This site on a GntR-family transcriptional regulator from Betaproteobacteria poses a mixed chemical problem. A small nonpolar patch of proline, alanine and leucine lies beside a cluster of glutamates, so a binder has to cover hydrocarbon while leaving the nearby carboxylates with water or polar partners.

Target sequence: MSKQRPDHPAPARRKPAVRPSSAPAAVAGAPAKRGTTAVDLRIYRAVFNAVMSHRLPPGTHLGEADFCELYQVSRTTVRKALQRLAHDHIIELRPNRGAVIASPTPDEAREIFAARRAIEREIVPLAIANATPASLQRIHAAMAEENAARQSGDRANWIRLGGEFHLLLAELAGNRVLQRFMAELVSRCSLIIALYESPGAHMCGNDEHARLVTLIEEGETVEAVALIEHHLLEIESRLRLRETRRKVKLAEVLDVA

Starting minibinder, 87 residues: MRLEMEDEKISIEIRRNKLLNKKHPVLAYPVEGTMSVLISPGATKKQVEDSIREAGKEFGNEKLAKIALEWLEELDEAGELDWLKKD

Computed backbone of the complex, before any changes:
Amino acid sequence: MSKQRPDHPAPARRKPAVRPSSAPAAVAGAPAKRGTTAVDLRIYRAVFNAVMSHRLPPGTHLGEADFCELYQVSRTTVRKALQRLAHDHIIELRPNRGAVIASPTPDEAREIFAARRAIEREIVPLAIANATPASLQRIHAAMAEENAARQSGDRANWIRLGGEFHLLLAELAGNRVLQRFMAELVSRCSLIIALYESPGAHMCGNDEHARLVTLIEEGETVEAVALIEHHLLEIESRLRLRETRRKVKLAEVLDVA
Amino acid sequence: MRLEMEDEKISIEIRRNKLLNKKHPVLAYPVEGTMSVLISPGATKKQVEDSIREAGKEFGNEKLAKIALEWLEELDEAGELDWLKKD
Repeated sequence: MSKQRPDHPAPARRKPAVRPSSAPAAVAGAPAKRGTTAVDLRIYRAVFNAVMSHRLPPGTHLGEADFCELYQVSRTTVRKALQRLAHDHIIELRPNRGAVIASPTPDEAREIFAARRAIEREIVPLAIANATPASLQRIHAAMAEENAARQSGDRANWIRLGGEFHLLLAELAGNRVLQRFMAELVSRCSLIIALYESPGAHMCGNDEHARLVTLIEEGETVEAVALIEHHLLEIESRLRLRETRRKVKLAEVLDVA
Repeated sequence: MRLEMEDEKISIEIRRNKLLNKKHPVLAYPVEGTMSVLISPGATKKQVEDSIREAGKEFGNEKLAKIALEWLEELDEAGELDWLKKD
């Protein structure tokens, strides 16, 4: 048997001495809370961003002690952040087993994508109706960041920024309830894509986002809704969601003797 | 309608949109050297001019706004803006 060589670029193998704790996208609209809310929100956003970039894969165990050490906070603060993540279905909290990044089933994946299409059908018309000079400039800035990540080969940020484009549209729609639903659905779709997408697939093409922005600027609501639906259906169609478990034939795997 | 000034990497793009946006009958904003101007039905030339000036101030791009205003005047003199509502 020949050994395969590594197929990916040789990343830095040393542990980084300092881990950056950036929170690239702010969750808009939440009222400020007293106390240590800022740190548990930072933990929430860090996990959210790692899921959105595919750096935290489904099934990964999240150790409370690791978060306590990294953020220099109590277990109570860490547990608050984990409870918020569980409420949003980003993680699963299990009795006596701690926290794990969620792994949606193929049936759940189909349901989640259907819900996302339904919500984005409402978000796009609202984003058009609420357009302002500032919101349109923000949309273009978001596309520029995504394009820069793609051109520089920064795949993790390219994946994350592609999803964040949809979160920006949800923010601009001006309905905080829809915005919160979208943050949950987009992160869950990120987990589904990480689980079921074929290697090398492209989830958010720059051309489709550019076309959508043009339609938004022109007020072409019907066409913009059709484009976002088509875009999401294409993403789903590239996922391997078929029931692929082989039936185990016991005669083939058991020694009956 | 589009004006390109390739040597300066400046462009102006004026588009008629289908949105009836009473708060913003004209949406003007710069993106990477392009002033985009989106005009709703029923907007006046004055509203277009005011929106371009405001975008120049709000986004710190008054040179681009000045160029856009000059081109808007050329378009008006050429009869290309007759679809705008009279003040």

All structures and effects on binding here are a prediction model's presumably reasonable guesses, not measurements. Each round makes a replacement in the template, the best design so far.

## Round 1: p.Ala28Val

Binder Ala28, in strand 3, only grazes target Pro133. With the template as the baseline, p.Ala28Val sharply lowers predicted affinity and is dropped.

The variant has no reliable pose. A larger, branched side chain may disturb the strand that presents binder Leu27 and Tyr29, but the contacts do not establish this.

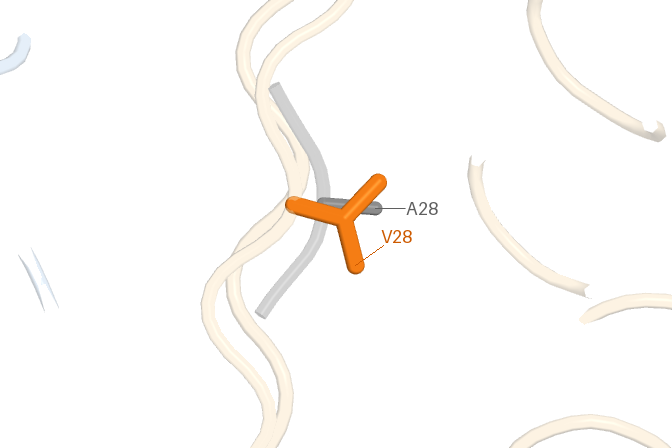
Replacement p.Ala28Val on the template's pose, with the old side chain gray and the new one orange; target residues, blue in close-ups, are too distant to appear. Throughout, dashed lines are the polar contacts of just the one model drawn; the description keeps to bonds found in a majority of the models.

## Round 2: p.Phe59Tyr

Binder Phe59, in helix 1, rests against target Pro133, Ala134 and Gln137. With p.Phe59Tyr, the design ends up binding far worse in the prediction, so Phe59 stays.

No dependable complex emerges. Tyrosine adds only a hydroxyl, which may lack room or a hydrogen-bond partner on this largely nonpolar surface.

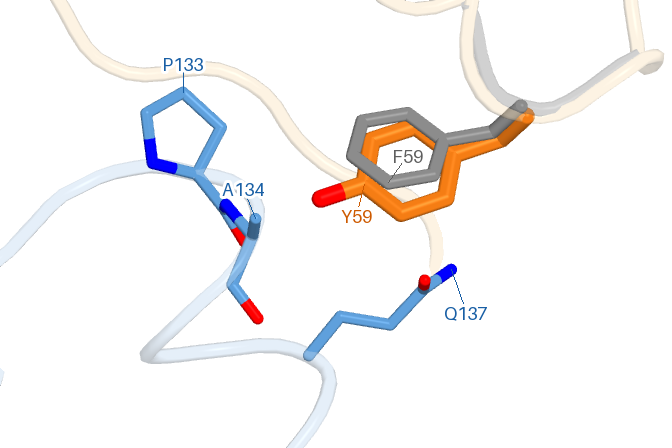
Replacement p.Phe59Tyr on the template's pose, beside target Pro133, Ala134 and Gln137.

## Round 3: p.Leu27Ala

Binder Leu27, in strand 3, covers target Ala131, Thr132, Pro133 and Leu136. Introducing p.Leu27Ala is predicted to leave binding roughly intact, and the template is unchanged.

Alanine reaches only Pro133. Elsewhere, binder Tyr29 gains contact with target Gln137, while binder Leu19 leaves target Gly219. The leucine's broad footprint apparently overstates its contribution.

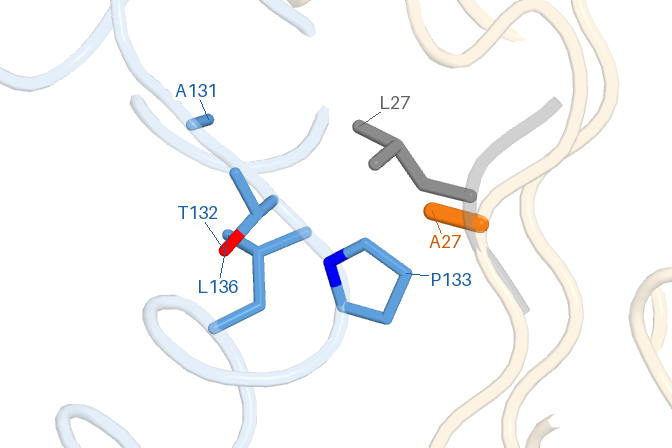
Replacement p.Leu27Ala with target Ala131, Thr132, Pro133 and Leu136.

## Round 4: p.Tyr29His

Binder Tyr29, in strand 3, lies against target Pro133 and Leu136 and hydrogen-bonds to target Glu217. Variant p.Tyr29His is modelled as a severely compromised binder and is set aside.

Its placement is uncertain. The shorter, more polar histidine probably cannot both cover the nonpolar patch and reach the carboxylate.

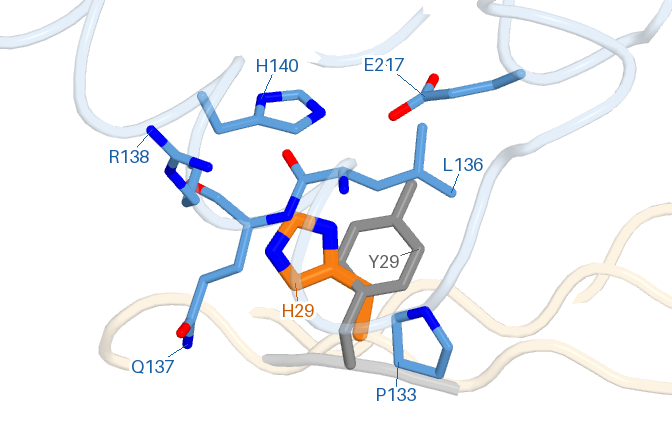
Replacement p.Tyr29His on the template's pose, near target Pro133, Leu136, Gln137 and Glu217.

## Round 5: p.Phe59Ile

This replacement removes the binder's Phe59 ring from target Pro133, Ala134 and Gln137. The p.Phe59Ile substitution greatly reduces computed affinity and is not kept.

No trustworthy pose results. Taken with the tyrosine variant, this suggests that the position needs phenylalanine's flat shape as well as its nonpolar character.

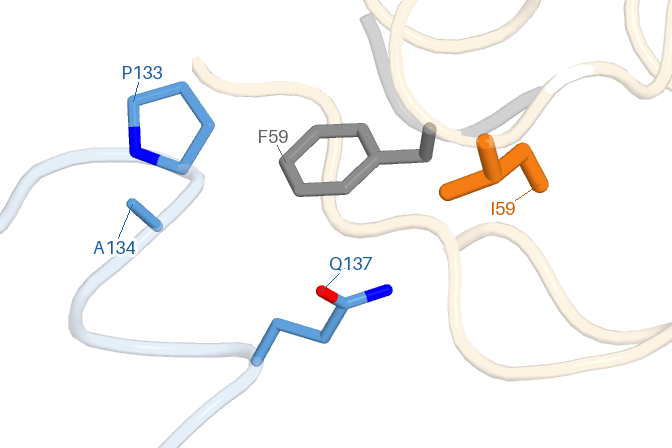
Replacement p.Phe59Ile on the template's pose, with target Pro133, Ala134 and Gln137.

## Round 6: p.Leu38Arg

Binder Leu38, in strand 4, touches target Glu217. Relative to the template, p.Leu38Arg keeps predicted affinity near baseline, and Leu38 is retained.

Arg38 preserves the contact and adds a salt bridge to Glu217, against which binder Tyr29 now also packs. However, binder Arg15 loses its bridge to that glutamate, and binder Leu19 loses target Gly219. The likely result is an exchange of ion pairs with little net gain.

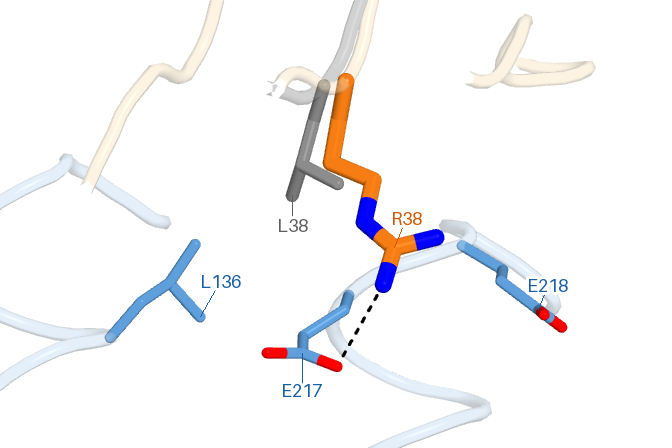
Replacement p.Leu38Arg with target Leu136, Glu217 and Glu218.

## Round 7: p.Lys18Leu

Binder Lys18, in a loop, shares a backbone-to-backbone hydrogen bond with target Glu218 and lies against target Glu220, forming a salt bridge. As for p.Lys18Leu, predicted binding ends up much weaker, so the lysine stays.

The variant cannot be placed with confidence. Leucine cannot form the salt bridge, which may help hold this loop against the acidic surface.

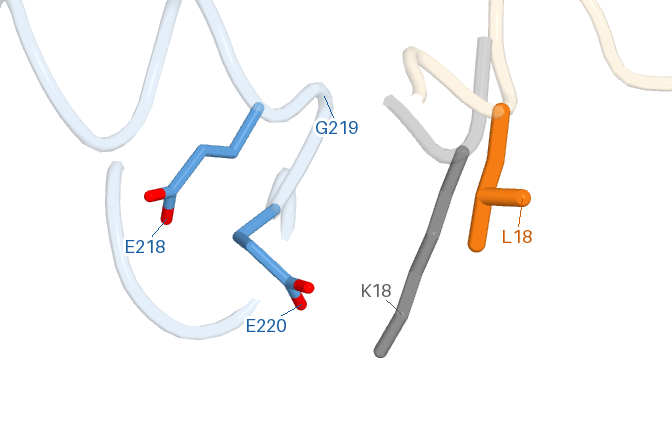
Replacement p.Lys18Leu with target Glu218, Gly219 and Glu220.

## Round 8: p.Lys18Pro

Proline now replaces the same binder lysine, the partner of target Glu218 and Glu220. Introducing p.Lys18Pro is expected to lower binding, and the template stands.

The pose shifts, Pro18 merely brushes target Glu218 and Gly219, and binder His24 loses target Thr132. Loss of the positive charge could account for both results at position 18, though the contacts do not explain why proline costs less than leucine.

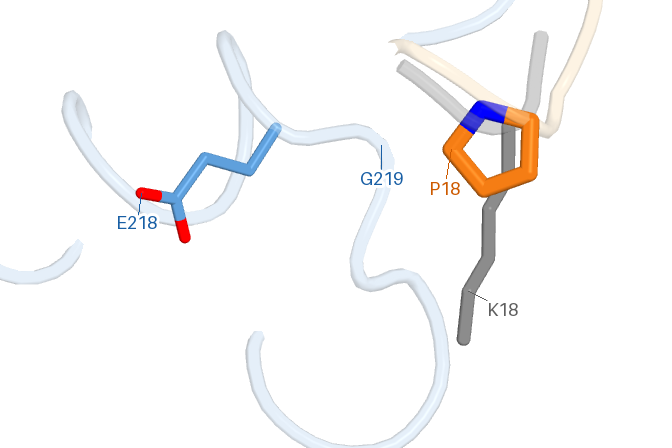
Replacement p.Lys18Pro, with the template laid onto the new pose, near target Glu218 and Gly219.

## Round 9: p.Tyr29Asp

Aspartate replaces the binder tyrosine that spans target Pro133, Leu136 and Glu217. Variant p.Tyr29Asp behaves as a far poorer binder in the prediction and is discarded.

There is no credible pose to inspect. Aspartate presumably gives up the ring's packing while bringing negative charge toward an already acidic region.

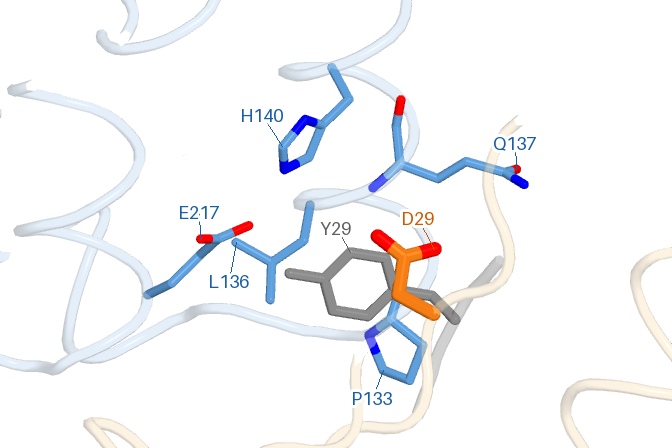
Replacement p.Tyr29Asp on the template's pose, near target Pro133, Leu136, His140 and Glu217.

## Round 10: p.Tyr29Leu

Leucine takes the place of binder Tyr29, which contacts target Pro133 and Leu136 and bonds to target Glu217. The p.Tyr29Leu substitution strongly reduces modelled affinity, so the template keeps tyrosine.

The binding geometry is unresolved. Hydrophobicity alone seems insufficient, since leucine offers neither a flat ring nor a hydrogen-bonding tip.

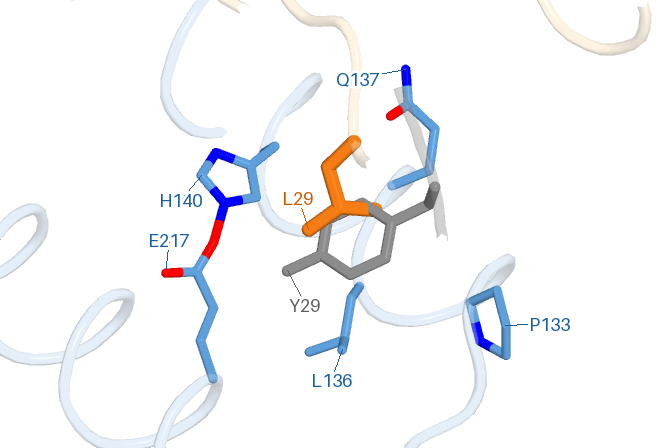
Replacement p.Tyr29Leu with target Pro133, Leu136, Gln137, His140 and Glu217.

## Round 11: p.Leu75Phe

Binder Leu75, in helix 2, has no persistent contact with the target. With the template as the baseline, p.Leu75Phe raises predicted affinity, and the variant becomes the template.

Phe75 makes no lasting target contact either, but a salt bridge appears between binder Arg2 and target Glu218. The larger side chain may adjust the binder's own packing, an indirect effect that the contacts cannot confirm.

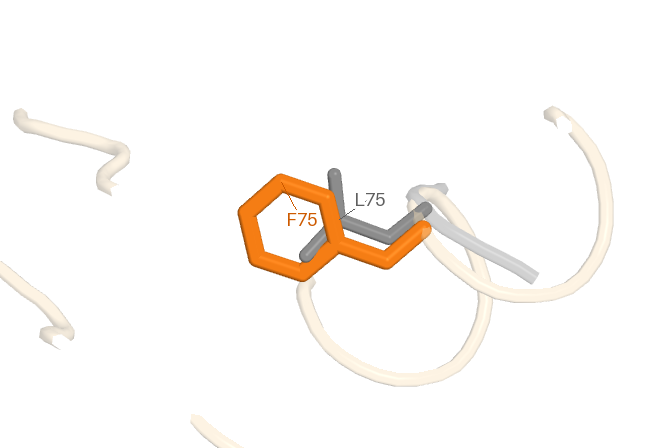
Replacement p.Leu75Phe, with no target residue near enough to draw.

## Round 12: p.Tyr29Phe

This replacement removes the hydroxyl from binder Tyr29, which hydrogen-bonds to target Glu217 and rests on target Pro133 and Leu136. With p.Tyr29Phe, the design ends up with far worse computed binding and is not carried forward.

Even with the ring preserved, no reliable pose is found. Because only the hydroxyl is missing, this points to the bond with Glu217 as an anchor, consistent with the histidine, aspartate and leucine results.

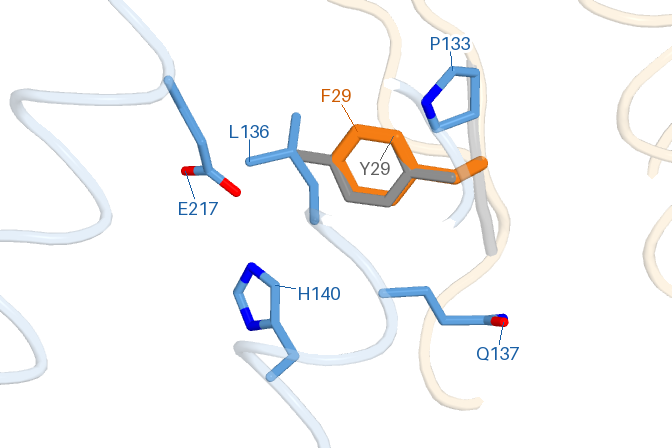
Replacement p.Tyr29Phe on the template's pose, near target Pro133, Leu136, Gln137 and Glu217.

## Round 13: p.Asn21Arg

In the current template, binder loop residue Asn21 makes only glancing contact with target Ala131. Introducing p.Asn21Arg is predicted to raise binding, and it joins p.Leu75Phe in the template.

Arg21 hydrogen-bonds to the backbone of target Ile128, Ile216 and Glu217 and leans against Ile128. Its length and multiple donors probably let it reach carbonyl oxygens exposed near the ends of target helices, beyond the range of asparagine.

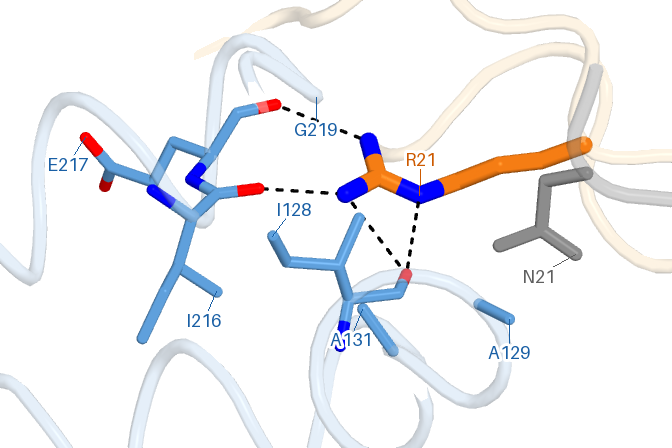
Replacement p.Asn21Arg with target Ile128, Ala129, Ala131, Ile216, Glu217 and Gly219.

## Round 14: p.Asn17Pro

Binder Asn17, in a loop, hydrogen-bonds to the backbone of target Glu217 and contacts target Glu218. The p.Asn17Pro substitution enhances predicted affinity and enters the template.

Pro17 keeps the Glu218 contact but gives up the hydrogen bond. Proline restricts backbone rotation, so it may hold the loop nearer its bound shape and more than repay that loss.

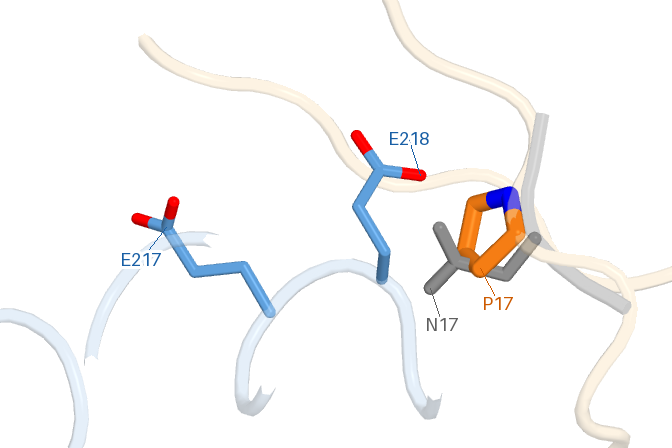
Replacement p.Asn17Pro with target Glu217 and Glu218.

## The resulting design

The best design overall is p.Asn17Pro + p.Asn21Arg + p.Leu75Phe. It is predicted to bind far better than the starting design, and its interface is modelled with confidence.

Final sequence: MRLEMEDEKISIEIRRPKLLRKKHPVLAYPVEGTMSVLISPGATKKQVEDSIREAGKEFGNEKLAKIALEWLEEFDEAGELDWLKKD

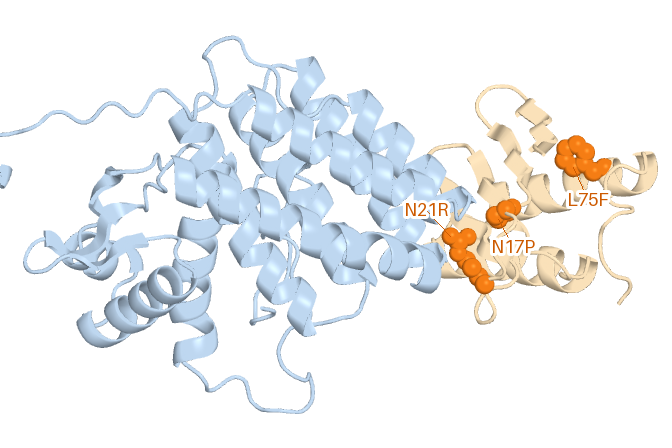
The final complex, with the target pale blue, the binder pale orange, and the side chains from p.Asn17Pro + p.Asn21Arg + p.Leu75Phe as orange spheres.

## What this target wants

The predictions favor two particular aromatic residues around target Pro133. Binder position 29 needs tyrosine, whose ring covers target Pro133, Leu136 and Gln137 while its hydroxyl reaches Glu217. Binder position 59 favors phenylalanine against target Pro133, Ala134 and Gln137. Nearby, binder position 28 prefers alanine to valine, whereas position 27 tolerates trimming to alanine.

On the acidic side, the predictions favor cationic donors with partners of their own. Binder Arg15 pairs with target Glu217 and Glu218, and binder Arg21 engages the target backbone, while another arginine at binder position 38 brings no clear gain. Proline at binder position 17 and phenylalanine at 75 also help, possibly by shaping the binder itself.

The predictions argue against removing the hydroxyl or ring of binder Tyr29 and against making binder Phe59 more polar or aliphatic. They also disfavor leucine or proline in place of binder Lys18, although that evidence comes from the starting design and Lys18 is not among the final interface contacts.